The target is the Holo-[acyl-carrier-protein] synthase from Pseudomonadota, and the binder is an 87-residue minibinder.

Target sequence: MIVGTGIDIVEIGRIESSLNRHGARFAEKILAESELEELRLCSERIQNHFIAKRFAAKEAAAKALGSGFSGGITMRQIVVVHIESGKPELKFSGAAAELCAKLNIINSHLSISDERSYAVASVILESK
Starting binder sequence: GAISPEELLDILENDPEKAFKIFETFMKMPPGQKQAMRNFMRRNIPKFEKMSDKELKIWFRVNIQEGIGSFSSPEEAMENVRESIAQ

Predicted structure:
């Protein structure tokens, strides 16, 4: 059954501004190591959108969990991965994984989209 | 089809509309055909020759599958691809 849903929209320009002010540390707070590897392979023009899409996905996931980033849950613990087709999925670690286990989450569903100025993500969580 | 390596590279460099159509077609290919296209590009583009299979799959996903929709036009999208290949 569906036990949580979340949506988040992110302005690309605000991601760009945060990167300009805070540098790589901003991206490192948002992205897990695997996602930082992917960011290194992005062209320069794509990087702001890449980060914005992951930021939106992680915010949407935290909303669907009902926790936000409380109780030790961080953005690096909510990882965007991909199946062979390129379809995005979520993997949870640390405190985020513990909350998923407590809520009996068996499936998560992620959709991400962007336009020139915005990225949006939607998450649905299912339990037994 | 029967596009030569030199012809494909020329299209990527000089014909953004045709290049965009090639990538639209690529995104709809079965996984085996996608792999064949990536292998072809690896053999013919110096930047890709140095990448592992994992890195090249990621490069195509982030810069082509995810990236093309981030631009206002095929010209902008293909300019981004050309710049990324030239790095």
């Amino acid at each position: 059954m569906i036990v949580g849903t979340g949506i988040d929209i992110v302005e690309i320009g605000r991601i760009e501004s945060s990167l300009n002010r805070h540098g790589a540390r901003f991206a490192e707070k948002i992205l897990a190591e695997s996602e930082l590897e992917e960011l290194r392979l992005c062209s320069e023009r794509i990087q702001n959108h890449f980060i914005a899409k992951r930021f939106a996905a992680k915010e949407a996931a935290a909303k669907a969990l009902g926790s936000g980033f409380s109780g030790g849950i961080t953005m690096r613990q909510i990882v965007v991965v991909h199946i062979e087709s390129g379809k995005p999925e979520l993997k949870f670690s640390g405190a985020a994984a513990e909350l998923c286990a407590k809520l009996n989450i068996i499936n998560s569903h992620l959709s991400i989209s962007d336009e020139r100025s915005y990225a949006v993500a939607s998450v649905i969580l299912e339990s037994k | 089809g029967a596009i030569s390596p030199e012809e494909l590279l020329d299209i990527l460099e000089n014909d953004p509309e045709k290049a965009f159509k090639i990538f639209e077609t690529f995104m709809k290919m079965p996984p085996g055909q996608k792999q064949a296209m990536r292998n072809f590009m690896r053999r013919n583009i110096p930047k890709f020759e140095k990448m592992s299979d994992k890195e090249l799959k990621i490069w195509f996903r982030v810069n082509i599958q995810e990236g093309i929709g981030s631009f206002s036009s095929p010209e902008e999208a293909m300019e981004n691809v050309r710049e990324s290949i030239a790095q």

Every structure and every outcome below was computed by a structure prediction model, and none of it has been tested at the bench.

Trial 1 combined E66P+E79M+N80H in the binder, and the set is predicted to destabilize the complex severely. In the template, E66 on helix 5 paired with the target's basic K53 and R54, and also hydrogen-bonded to H82 and, through its own backbone, to K53. On helix 6, E79 formed a salt bridge with the target's R45, while N80 hydrogen-bonded to S43 and lay against R45. The model could not place the variant reliably, so its new contacts are unknown. Proline tends to break helices, which may be part of the reason, but three replacements came together and none can be singled out. The template stayed as it was.

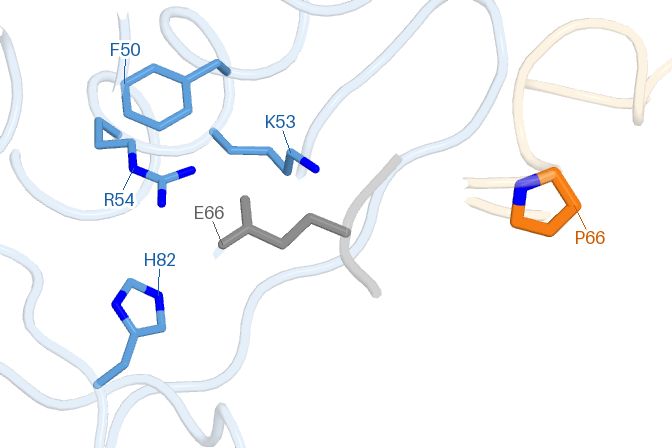
Close-up of E66P laid onto the template's pose, with the old side chain in gray, the new one in orange and the target's F50, K53, R54 and H82 in blue. Each close-up shows one of several predicted models, with close polar atoms joined by dashes; the discussion ignores those that don't recur across predictions.

Trial 2 tested M51V+R61I+E66P, and this set too is predicted to bind far worse. M51, in a loop, had only a slight contact with the target's L41. R61, on helix 5, formed a salt bridge with E38 and both hydrogen-bonded to and packed against H82, though its positive charge sat close to that of R54. Isoleucine can offer neither charge nor hydrogen bonds from its side chain. Again the predicted placement was too uncertain to read contacts from, and proline at 66 was present once more, so the share owed to R61I stays open. The template was kept.

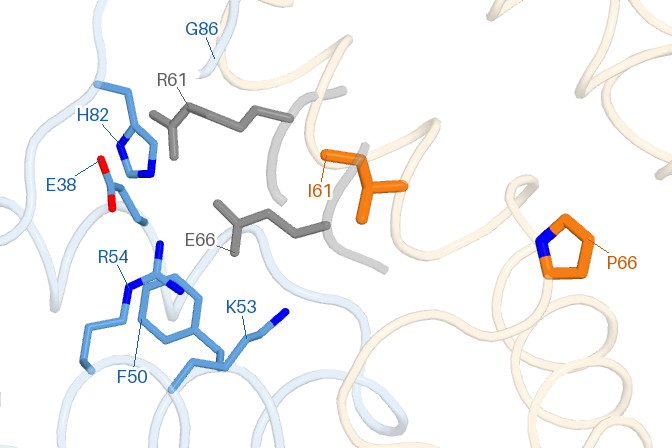
Close-up of R61I and E66P laid onto the template's pose, with the target's E38, F50, K53, R54, H82 and G86.

Trial 3 brought in R61H+G67W+S70H, all on helix 5, and is predicted to weaken binding by a large margin. Here the pose could be read. H61 kept its contacts with the target's H82 but lost the salt bridge with E38. W67 filled a spot where glycine had made only a faint contact, and pressed on I46 and H49. H70 still hydrogen-bonded to D114 but no longer packed against H49. Elsewhere, the binder's F71 lost its packing on R45 and I46, and K57 lost its salt bridge with E84. One plausible reading is that the bulky tryptophan crowded out F71, though the three replacements cannot be separated. The template did not change.

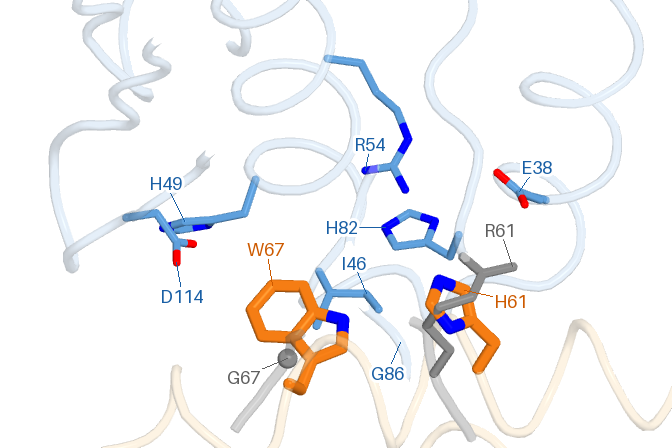
Close-up of R61H and G67W, with the target's E38, I46, H49, R54, H82, G86 and D114.

Trial 4 was a single replacement, T25D, and is predicted to leave binding about the same. Residue 25 lies on helix 2 and had no lasting contact with the target, either as threonine or as aspartate. A new negative charge that meets nothing on the target would be expected to matter little. The replacement was not carried forward.

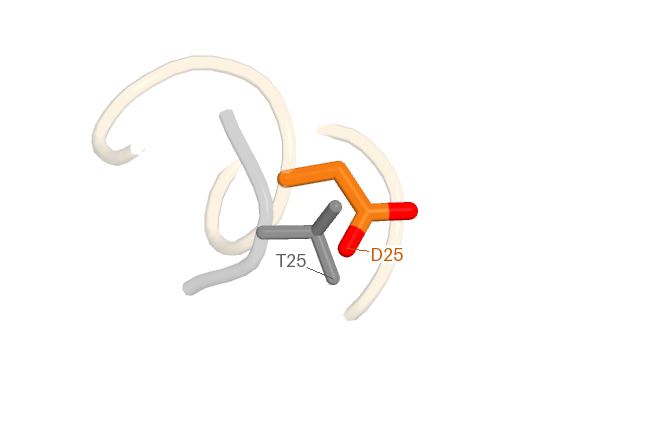
Close-up of T25D, where no target residue is near enough to be drawn.

Trial 5 joined M51V+F71A+E79K, and the combination is predicted to bind worse. F71, in the loop between helices 5 and 6, had packed its ring on the target's R45 and I46; alanine reached neither. K79 lost the salt bridge with R45, as expected when a positive charge replaces a negative one beside an arginine. V51 had no steady contact. N80 shifted its hydrogen bond from S43 to R45, and the binder's S84 and Q87 gained contacts with S43, but E66 lost its backbone hydrogen bond to K53. The missing aromatic ring is a reasonable suspect, yet this trial alone does not isolate it. The template stood.

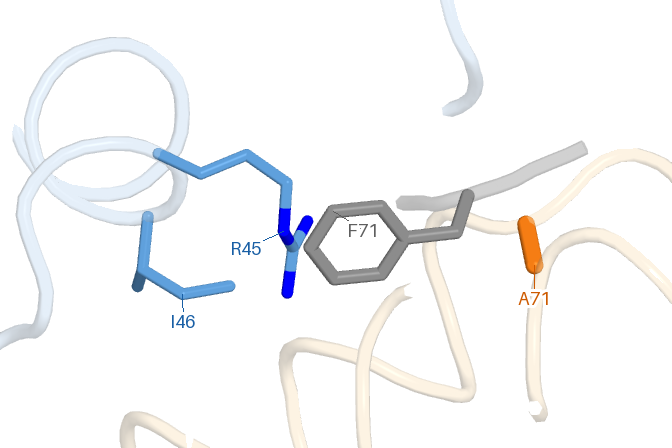
Close-up of F71A, with the target's R45 and I46.

Trial 6 replaced one residue on helix 6, E76Y, and is predicted to weaken binding. E76 had made only a slight contact with the target's R45, and Y76 made similarly slight ones with R45 and R116. Around it, F71 lost its packing on R45 and E66 its backbone hydrogen bond to K53, while N80 gained packing on I46 and S84 a hydrogen bond to S43. Losing a negative charge near two arginines may explain the result. The glutamate stayed in the template.

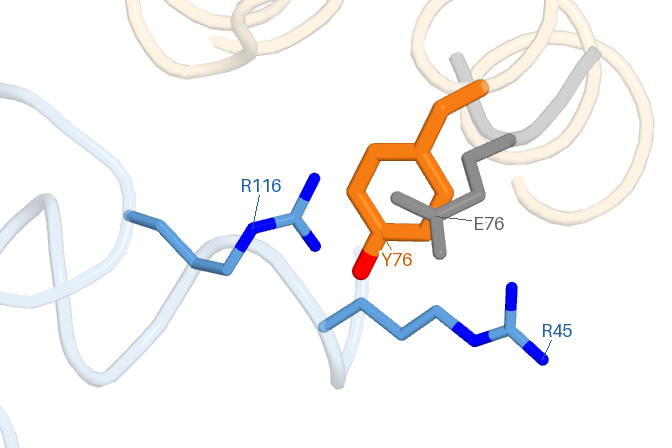
Close-up of E76Y, with the target's R45 and R116.

Trial 7 took up position 79 by itself with E79R, and is predicted to bind about as well as the template. The salt bridge with the target's R45 disappeared and R79 found no steady partner, while N63 gained a hydrogen bond to S43. Two arginines facing each other would not be expected to help, so the contacts do not fully explain why so little changed. The result does suggest that the E79 salt bridge contributes little on its own. The template kept its glutamate.

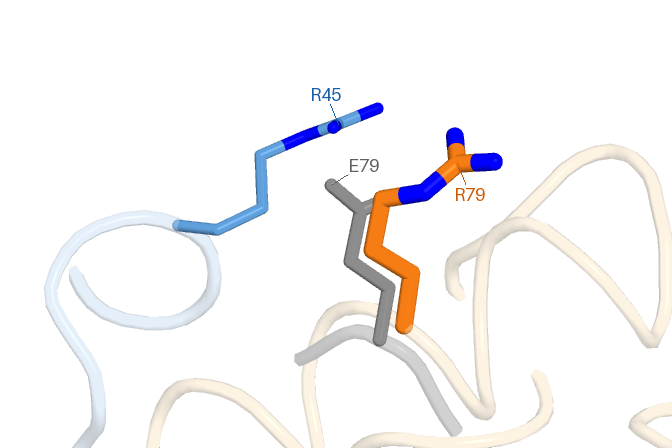
Close-up of E79R, with the target's R45.

Trial 8 made the conservative replacement E66D, and its predicted binding was again about level with the template. Aspartate has the same charge on a shorter side chain. The backbone hydrogen bond to the target's K53 survived, but the salt bridges with K53 and R54 and the hydrogen bond to H82 did not. On helix 6, E76 took up a salt bridge with R45 as E79 let go of its own. Keeping a negative charge near K53 and R54 may have been enough to hold binding steady. Glutamate remained in the template.

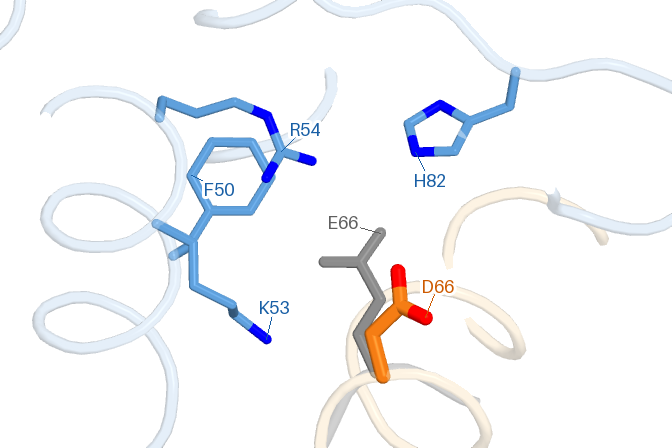
Close-up of E66D, with the target's F50, K53, R54 and H82.

Trial 9 combined E6K+S84D+Q87K, and the set is predicted to bind better. Position 6, on helix 1, touched nothing on the target before or after. At the end of helix 6, S84 had only grazed the target's S43, whereas D84 packed against it. Q87, in the tail, had no steady contact, but K87 formed a salt bridge with E44. N63 also gained a hydrogen bond to S43, while K57 lost its salt bridge with E84. The new pairing of opposite charges at K87 is a likely contributor, though the trial does not separate it from the other two. All three replacements were carried forward, so the template now had K6, D84 and K87.

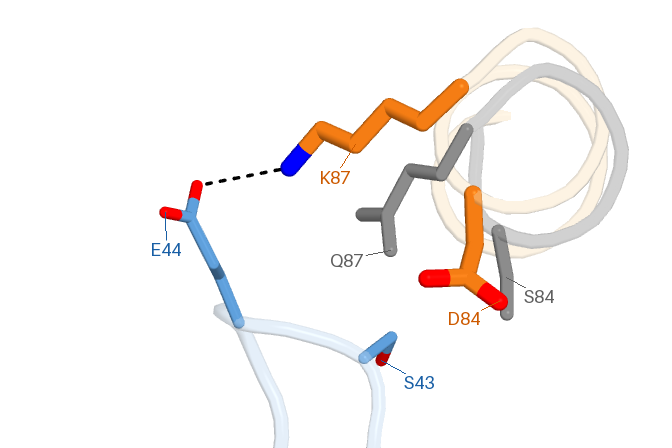
Close-up of S84D and Q87K, with the target's S43 and E44.

Trial 10 applied E66K+E76K+D84N to that new template, and is predicted to destabilize the complex severely. E66 had been paired with the target's K53 and R54, E76 lay near R45, and D84 packed on S43. All three replacements removed a negative charge, and two of them put a positive one in its place. The model gave no dependable placement, so no new contacts can be described. Repulsion between K66 and the basic pair K53 and R54 is a sensible inference, but the three changes remain entangled. The template was unchanged.

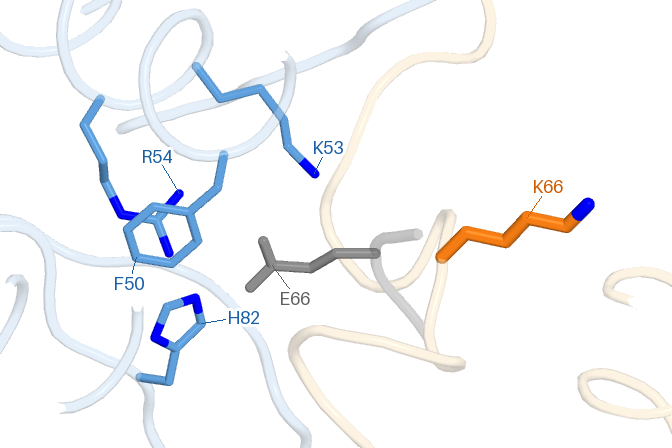
Close-up of E66K, with the target's F50, K53, R54 and H82.

Trial 11 put E66P on its own, and it is predicted to bind far worse. P66 held no steady contact with the target, so the links to K53, R54 and H82 were gone, and the neighboring Q65 lost its hydrogen bond to the backbone of S85. Because E66D also gave up the side-chain contacts at little predicted cost, their loss is not a sufficient explanation. Proline's habit of disrupting a helix fits better. This trial shows that the single replacement is enough for a large predicted loss. The template kept E66.

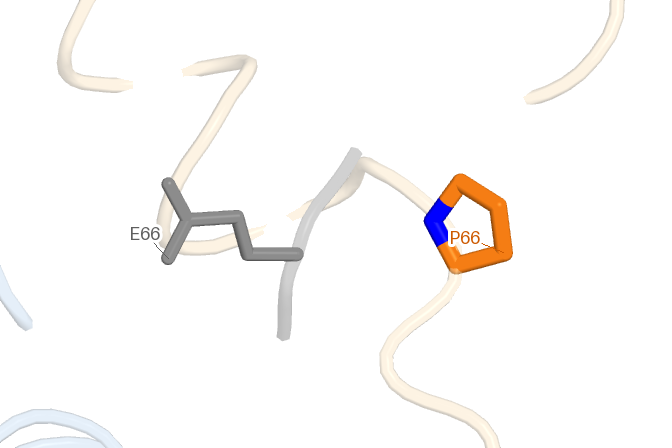
Close-up of E66P, with the old binder laid onto the new pose and no target residue near enough to be drawn.

Trial 12 returned to position 61 with R61Y, which is predicted to strengthen binding. The arginine's salt bridge with the target's E38 and its hydrogen bond to H82 were given up. In exchange, Y61 packed on H82 and G86, I58 gained packing on E37, and V62 gained packing on E38. E66 lost its hydrogen bonds to K53 and H82 but packed on K53 and kept its salt bridges. An uncharged aromatic side chain may suit the surface at H82 and G86, and it also removes a positive charge from beside R54. Y61 joined K6, D84 and K87 in the template.

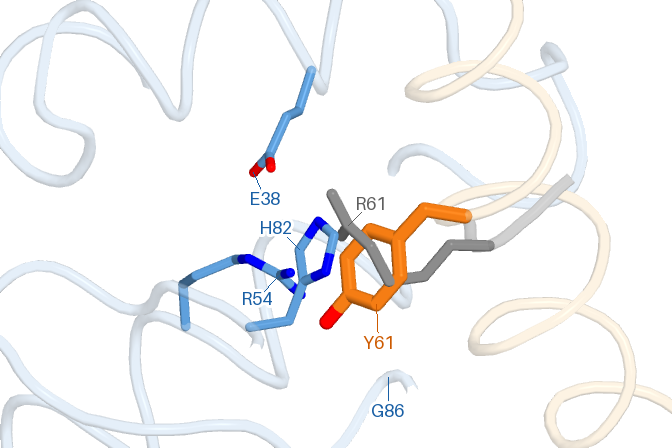
Close-up of R61Y, with the target's E38, R54, H82 and G86.

Trial 13 tested T25D+Y61R+A86E, and the set is predicted to bind worse. R61 recovered its salt bridge with the target's E38 and its contacts with H82, but again sat near the like-charged R54. The packing of I58 on E37 and of V62 on E38 disappeared, while E66 regained its hydrogen bonds to K53 and H82. Neither D25 nor E86 touched the target. The return to arginine is the likeliest cause, since it reverses trial 12, although A86E was never tested alone. Tyrosine stayed in the template.

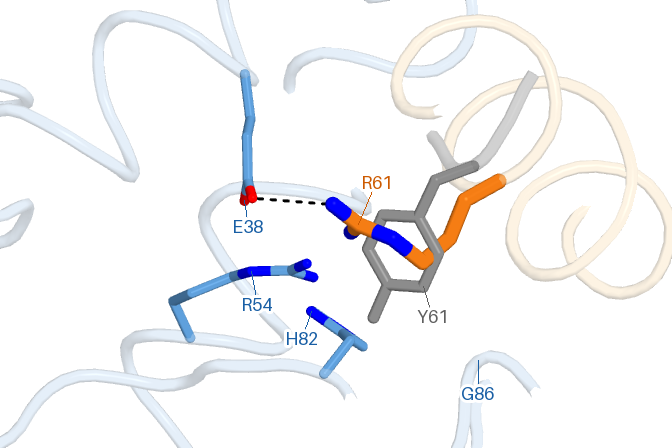
Close-up of Y61R, with the target's E38, R54, H82 and G86.

Trial 14 isolated the loop position with F71V, and is predicted to weaken binding. Phenylalanine had packed on the target's R45 and I46, while valine lost R45 and only brushed I46. The smaller side chain, with no aromatic ring, probably covers too little of this patch. That agrees with trial 5, where F71A was one of three replacements. F71 was retained.

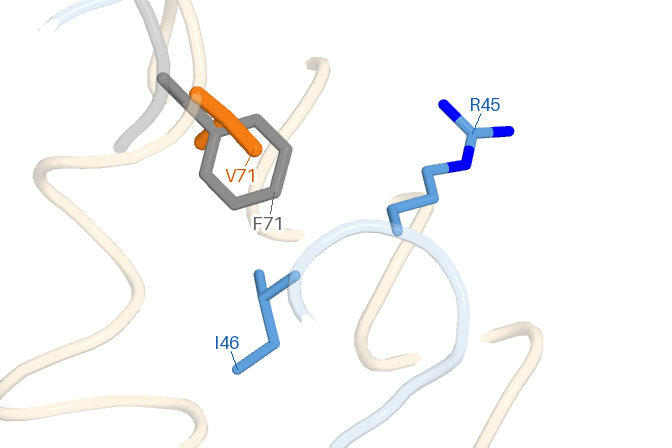
Close-up of F71V, with the target's R45 and I46.

Trial 15 made the replacement N63I on helix 5, and is predicted to destabilize the complex by a wide margin. The asparagine side chain had hydrogen-bonded to the target's backbone at L41 and S43 and packed on C42. Isoleucine is similar in bulk but cannot form those hydrogen bonds, which probably accounts for much of the loss. The model was unsure where the variant would sit, so nothing can be said of its new contacts. N63 stayed.

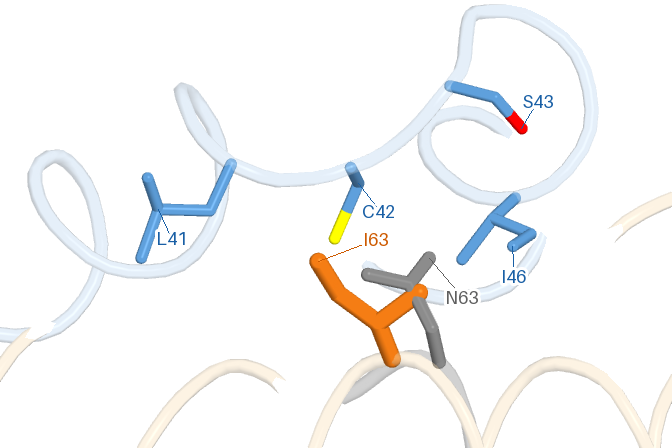
Close-up of N63I, with the target's L41, C42, S43 and I46.

Trial 16 enlarged a helix 6 side chain with A77L, and is predicted to bind about the same. Neither alanine nor leucine had a steady contact with the target. Elsewhere, the binder's P31 lost its packing on E84 and E79 its salt bridge with R45, while E66 gained a backbone hydrogen bond to K53. These small exchanges may roughly cancel. The template kept its alanine.

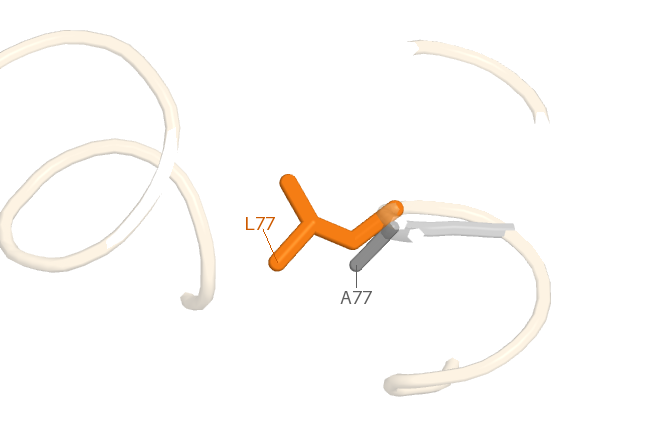
Close-up of A77L, where no target residue is near enough to be drawn.

Trial 17 replaced A36I on helix 3, and is predicted to make no real difference to binding. Residue 36 did not touch the target before or after, and no other contact changed, which fits the flat result. The replacement was not adopted.

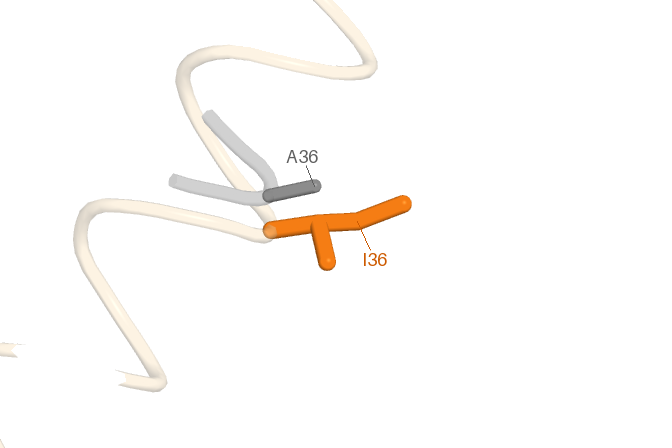
Close-up of A36I, where no target residue is near enough to be drawn.

The overall best was therefore the design from trial 12, which differs from the start by E6K+R61Y+S84D+Q87K and is predicted to bind better than it.

Final binder sequence: GAISPKELLDILENDPEKAFKIFETFMKMPPGQKQAMRNFMRRNIPKFEKMSDKELKIWFYVNIQEGIGSFSSPEEAMENVREDIAK

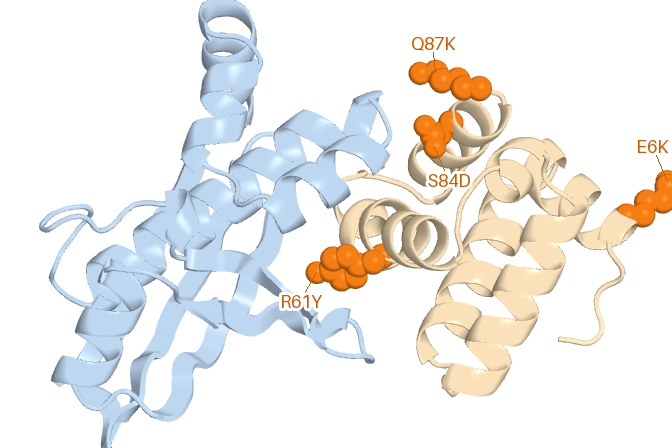
The whole final complex, with the target in pale blue, the binder in pale orange and the side chains that differ from the start shown as orange spheres.

Taken together, the predictions favor a binder whose helix 5 carries the center of the interface. Position 63 wants a side chain that can hydrogen-bond to the target's backbone at L41 and S43; asparagine does this, and a purely greasy replacement was costly. Position 61 favors tyrosine over arginine, against H82 and G86. Position 66 should stay acidic beside K53 and R54, where aspartate served about as well as glutamate. Proline there should be avoided, and lysine looks risky, though it was only tried alongside other changes. The loop position 71 wants a large aromatic side chain on R45 and I46, since valine fell short.

On helix 6 and the tail, the target's arginines R45 and R116 seem to favor acidic neighbors. Glutamate at 76 was better than tyrosine, yet the charge at 79 could be reversed with little predicted effect, so not every salt bridge counts equally. D84 beside S43 and K87 beside E44 came with a predicted gain, but they arrived together with K6, so their separate worth is unknown. Replacements that never reach the target, such as those at 25, 36 and 77, changed little, and effort is better spent on the residues that do.